# Refining a minibinder against a DUF11 protein

The target was a DUF11 domain-containing protein from Thalassolituus oleivorans MIL-1, or possibly one domain of it.

Target sequence: MNVLSDPLNGSTNPKAIPGAEVAYQLNIINQGEGESDPDSIQLIDHLAANTPLFVGNFANGSPIELADGTPASTLTLTFTSLDSATDDIDFSNNGGTSFTYIPNPDADGFDPLVTDIRITPKGTMPGSVGGGSPQFTLIYKVKVQ

Starting minibinder: MKLELIQRASLADSDDPDDAAEVRVSVDPGLGDGETASLTATLQFGDLENRVEVRLRRPPRRR

The 63-residue binder paired its first strand with the target's backbone from Glu21 to Gln31, and its fourth with target Ser40 to His46. Its side chains met the target's Tyr24, Leu26, Ile28 and Leu43, while both chain ends lay near an acidic target loop.

All structures and binding changes here were computed, not measured. Each mutant was built on the current lead, initially the starting design, and its replacements were kept only where stated.

## F45Y/E49D

Binder Phe45 rested on target Pro14, Ala16 and Val22, while binder Glu49 grazed target His46 to Ala48. The prediction was essentially no change in binding. Tyr45 lost Ala16 but kept its other partners, suggesting that either ring could serve.

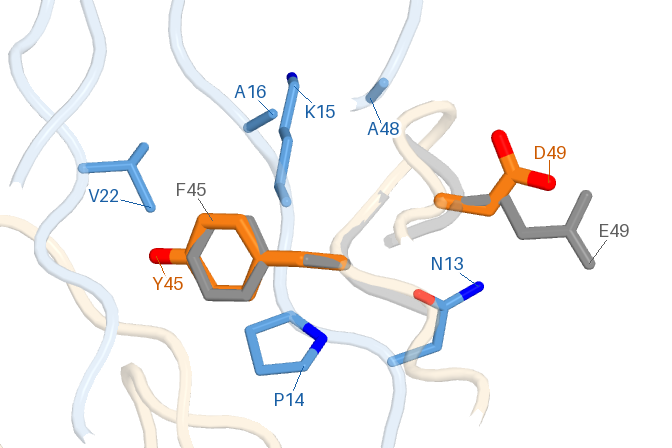
F45Y/E49D near target Pro14, Val22 and Ala48, with old side chains gray, new ones orange and target residues blue. Throughout, dashed lines are the polar contacts of just the one model drawn; the text counts only contacts that most of the models share.

## A21L/V52H

Binder Ala21 had no lasting contact, and Val52 lay against target Leu26 and Asp45. Predicted affinity decreased sharply. Leu21 only brushed the target, while His52 hydrogen-bonded to target Asp45 and Tyr140. Those bonds may not have repaid the cost of burying a polar ring.

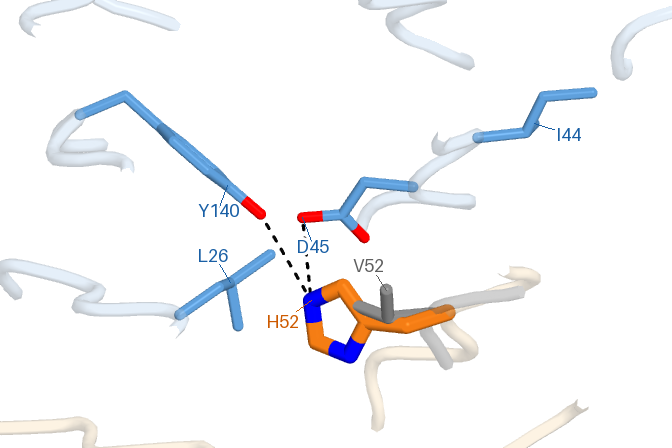
V52H among target Leu26, Asp45 and Tyr140.

## E22N/V54H

Binder Glu22 had no regular partner, whereas Val54 touched target Leu43. This mutant's modelled binding was far weaker than the current lead's. It could not be placed reliably, so a mismatch between histidine and the hydrophobic surface was only a possibility.

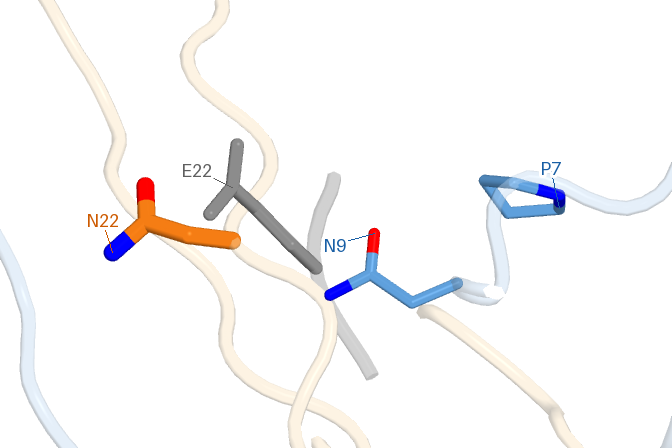
E22N overlaid on the earlier pose, near target Pro7 and Asn9.

## R51E/P59R

Binder Arg51 met target His46 through backbone pairing and packing, and binder Pro59 leaned on target Asp37. With these replacements, binding was expected to strengthen greatly. Glu51 kept the pairing, while Arg59 added a salt bridge and a backbone hydrogen bond to target Glu35. Arginine, which offers a positive charge and the backbone NH that proline lacks, plausibly suited the acidic loop, though neither replacement was tested alone. This mutant became the current lead.

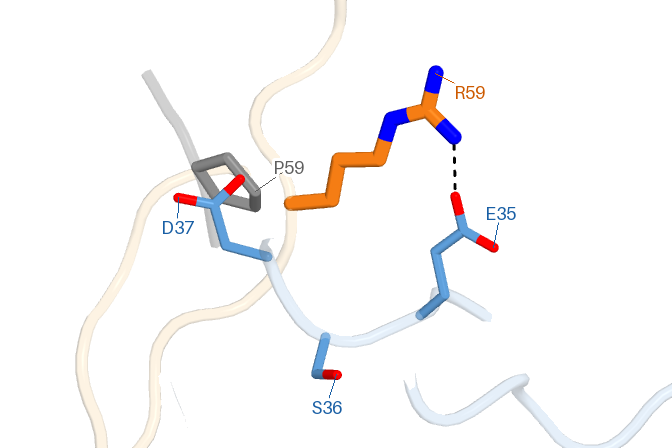
P59R beside target Glu35 and Asp37, with the old binder overlaid on the new pose.

## I6K/R8N

Binder Ile6 and Arg8 paired with the backbone of target Asn27 and Gln25. The mutant was predicted to bind more loosely. Both pairings survived, leaving the loss unexplained by contacts, although the new residues generally favor strands less.

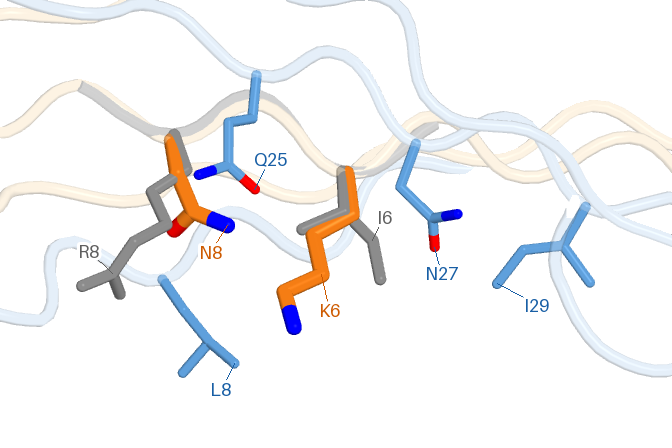
I6K/R8N opposite target Gln25, Asn27 and Ile29.

## D28E/P60A

Binder Asp28 skimmed target Met1 and Asn2, as binder Pro60 did target Asp37. Together, the replacements compromised computed affinity. Neither new residue held a contact, and binder Met1 lost target Glu33 and Glu35 while the first strand gained packing. Altered loop geometry may have been responsible.

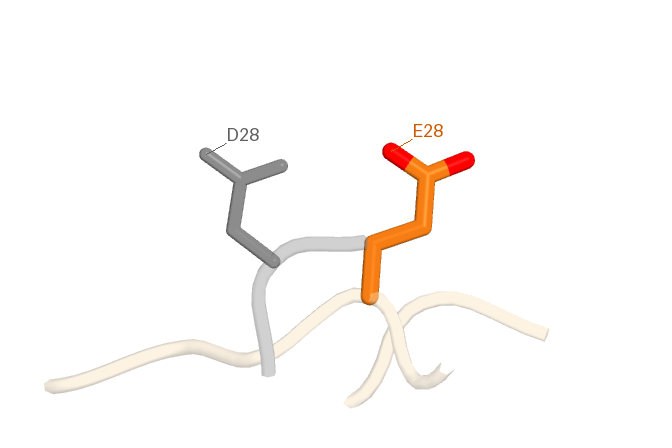
D28E, with the old binder overlaid on the new pose and no target residue close enough to draw.

## L3F/E53R

Binder Leu3 touched target Asn30, and binder Glu53 paired with the backbone of target Ile44. The predicted effect on binding was negligible. Phe3 packed against target Ile28 instead, perhaps an even trade, and Arg53 preserved the pairing.

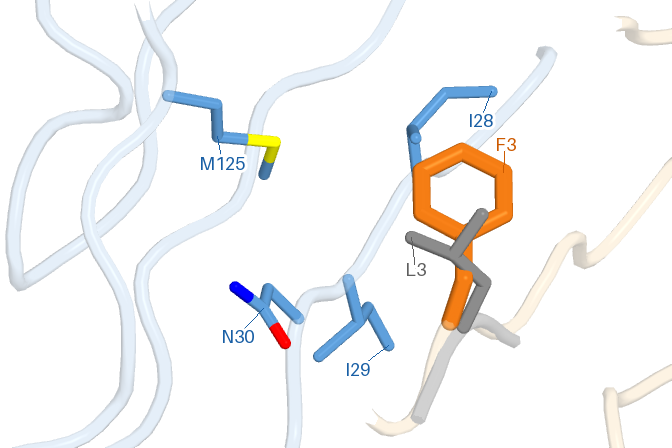
L3F near target Ile28 and Asn30.

## N50E/E53L

Binder Asn50 hydrogen-bonded to target Asp45 and touched Tyr24 and Leu47, while binder Glu53 paired with target Ile44. Modelled affinity stayed near the current lead's. Leu53 remained paired. Glu50 hydrogen-bonded to target Tyr24 and the Ala48 backbone, possibly offsetting repulsion from Asp45.

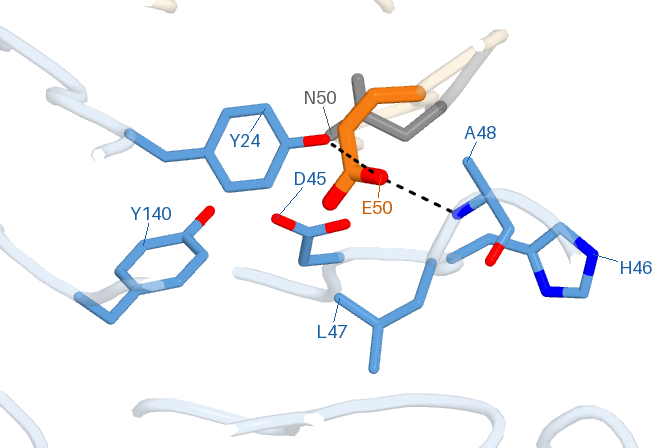
N50E among target Tyr24, Asp45 and Ala48.

## K2E/D28E

Binder Lys2 made backbone hydrogen bonds to target Asn30 and Gln31, and binder Asp28 grazed the target's N-terminus. Predicted binding was weaker in this mutant. Glu2 lost the Asn30 bond, although Glu28 reached target Leu4. Extra negative charge near the acidic loop may have hurt, but D28E had also appeared in an earlier loss.

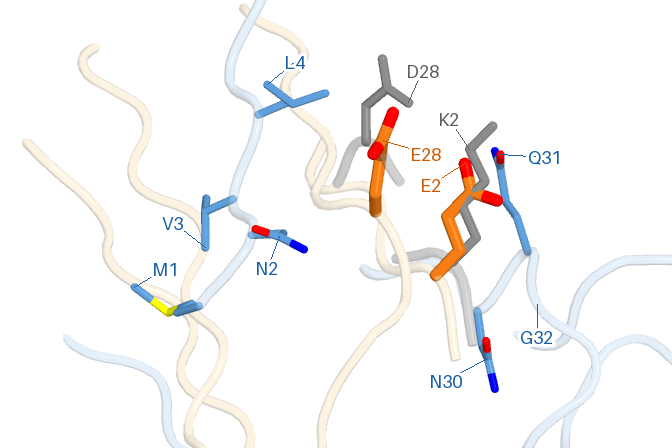
K2E/D28E with target Leu4, Asn30 and Gln31.

## L43F/V54L

Binder Leu43 sat against target Tyr24, and binder Val54 against target Ile28 and Leu43. With both enlarged, the association was expected to weaken. Phe43 scarcely reached Tyr24, and Leu54 lost Ile28, suggesting that shape mattered more than hydrophobic bulk.

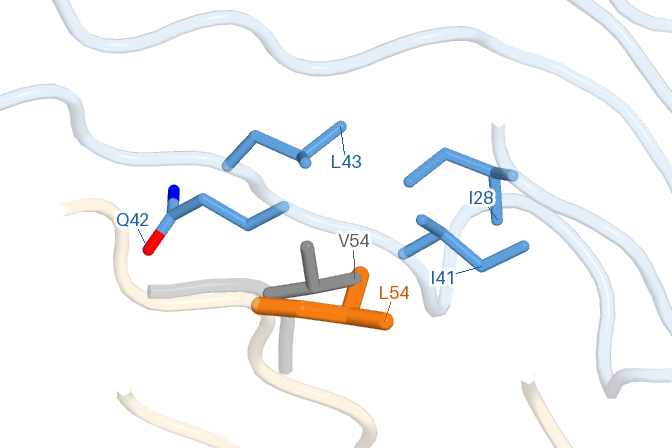
V54L near target Ile28, Ile41 and Leu43.

## E4L/R24P

Binder Glu4 paired with target Ile29 and hydrogen-bonded to Gln31, while binder Arg24 brushed the target's N-terminal stretch. The mutant was modelled as binding much more loosely. Leu4 kept the pairing and packing but lost the Gln31 bond, and proline probably disturbed the binder's second strand.

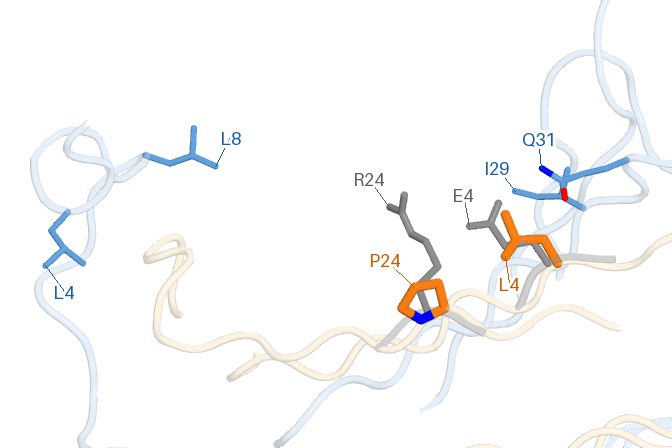
E4L/R24P with target Leu4, Leu8, Ile29 and Gln31.

## E4M/L43V

Binder Glu4 hydrogen-bonded to target Gln31, and binder Leu43 contacted target Tyr24. The replacements lowered predicted affinity. The shorter Val43 hardly met Tyr24, and Met4, like leucine before it, lost the Gln31 bond, hinting that this polar contact was useful.

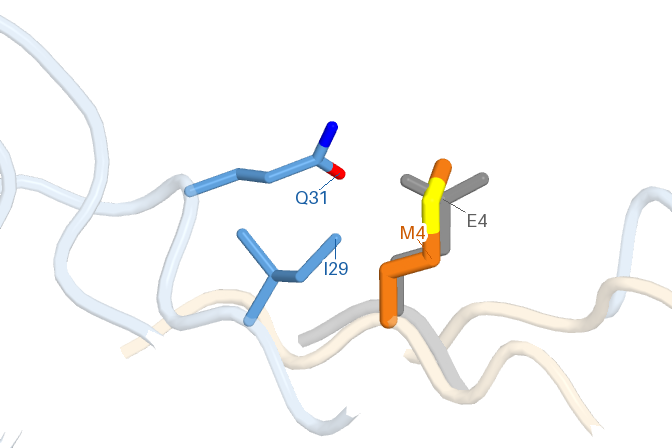
E4M beside target Ile29 and Gln31.

## M1N/V23S

Binder Met1 lay on target Asn30, Glu35 and Ser36, while binder Val23 skimmed target Ser5 and Asp6. The prediction was reduced binding. Asn1 touched target Gly32 and hydrogen-bonded to the backbone of Glu33 and Gly34. That may not have replaced methionine's packing, or Ser23 may have destabilized its own strand.

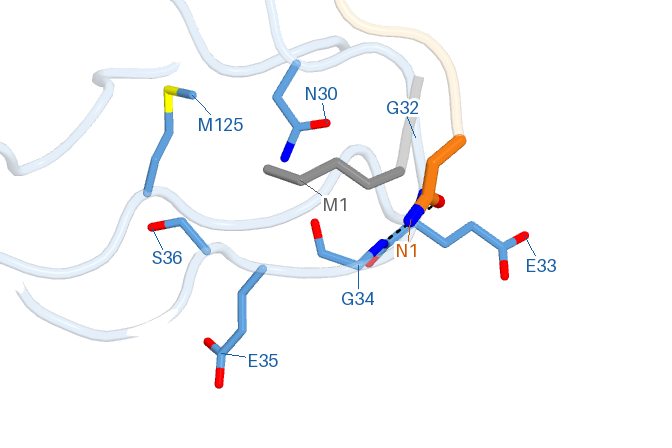
M1N near target Gly32, Glu33 and Gly34.

## L11A/E53K

Binder Leu11 lightly touched target Lys15 and Ala20 to Val22, and binder Glu53 paired with target Ile44. Computed affinity fell steeply, and no dependable bound structure emerged. Since position 53 had tolerated arginine and leucine, suspicion fell on L11A.

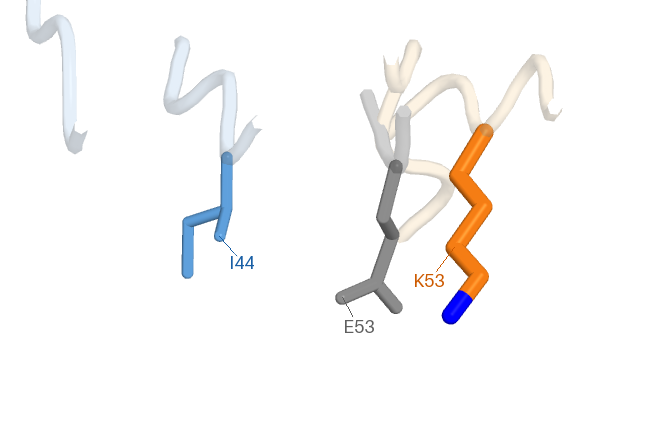
E53K overlaid on the earlier pose, beside target Ile44.

## A12D/L56E

Binder Ala12 paired with target Glu21, and binder Leu56 rested on target Ile41. Predicted binding was far weaker than in the current lead. The binder shifted, with Asp12 forming a salt bridge to target Lys141 but sitting near the like-charged Glu21. Glu56 left Ile41, so both repulsion and lost hydrophobic packing could have contributed.

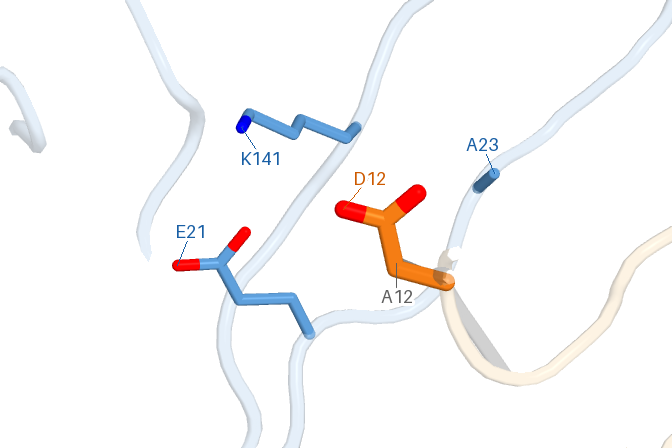
A12D near target Glu21 and Lys141.

## E53K/P60S

Binder Glu53 paired with target Ile44, while binder Pro60 grazed target Asp37. With these replacements, binding was expected to persist about unchanged. Ser60 had no stable contact, and Lys53 kept the backbone pairing. This tolerance of lysine further implicated L11A in the earlier loss.

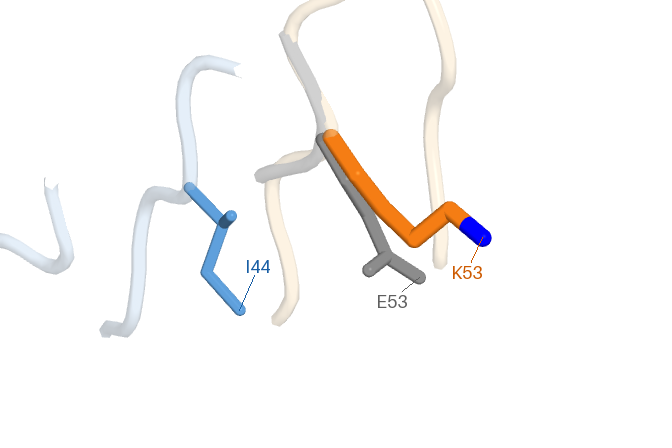
E53K beside target Ile44.

## R55T/L56V

Binder Arg55 paired with target Gln42, and binder Leu56 touched target Ile41. The mutant was predicted to bind more tightly. Both contacts remained. Elsewhere, binder Leu3 took over from Val54 against target Ile28, and binder Leu43 lost target Tyr24. Threonine and valine are β-branched and favor strands, so they may have steadied the pairing. This mutant became the current lead.

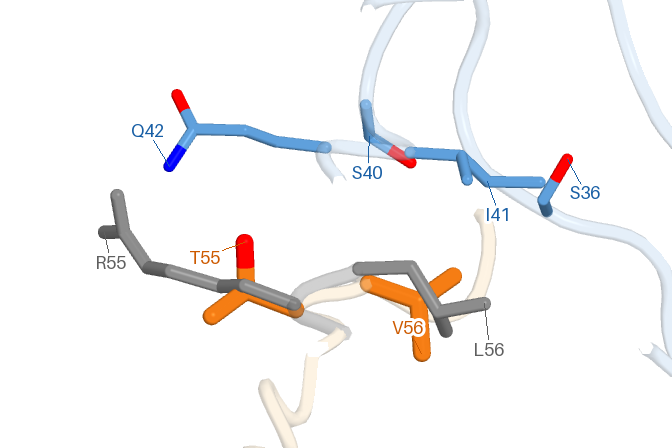
R55T/L56V opposite target Ile41 and Gln42.

## L5I/V56Q

Binder Leu5 contacted target Ile28, and binder Val56 contacted target Ile41. The replacements severely compromised modelled affinity. Ile5 kept its partner, but Gln56 lost Ile41, and binder Leu3 also lost its packing. As with glutamate, a polar side chain at 56 seemed poorly suited to this hydrophobic spot.

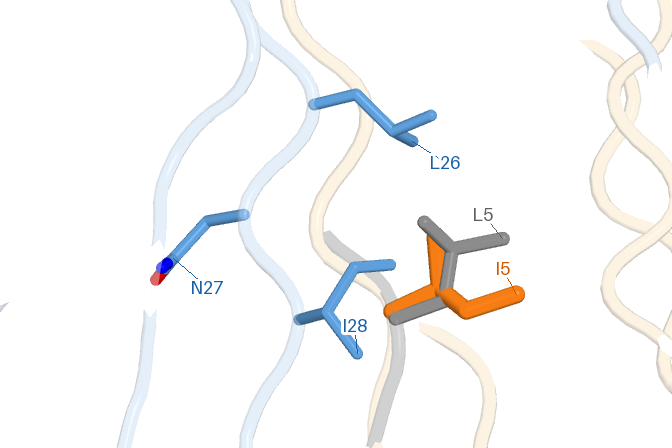
L5I near target Leu26 and Ile28.

## What the target wanted

The best design carried R51E/R55T/L56V/P59R and was predicted to bind far better than the start, with a confidently modelled interface.

Final sequence: MKLELIQRASLADSDDPDDAAEVRVSVDPGLGDGETASLTATLQFGDLENEVEVTVRRRPRRR

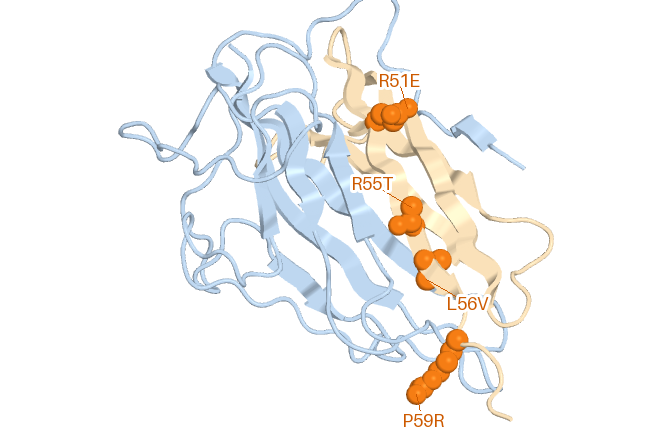
The final complex, with the target pale blue, the binder pale orange and side chains changed from the start as orange spheres.

The predictions favored a binder whose first and fourth strands stayed paired with the target's backbone. Because replacements came in pairs, the preferences at single positions remained inferences. Compact hydrophobic side chains suited binder positions 52, 54 and 56, where valines met target Leu26, Leu43 and Ile41, with strand-friendly threonine at 55. The favored polar contacts joined binder Glu4 to target Gln31 and binder Arg59, introduced alongside Glu51, to target Glu35. Binder Met1, Leu11 and Leu43 appeared worth keeping, whereas position 53 tolerated varied side chains, and positions 3, 45 and 50 accepted the alternatives tried.

The predictions disfavored mutants with polar residues at binder positions 52, 54 or 56, extra bulk at 43 and 54, proline in the second strand, or new acidic residues at 2, 12 or 56. Added hydrogen bonds and salt bridges did not by themselves ensure better predicted binding.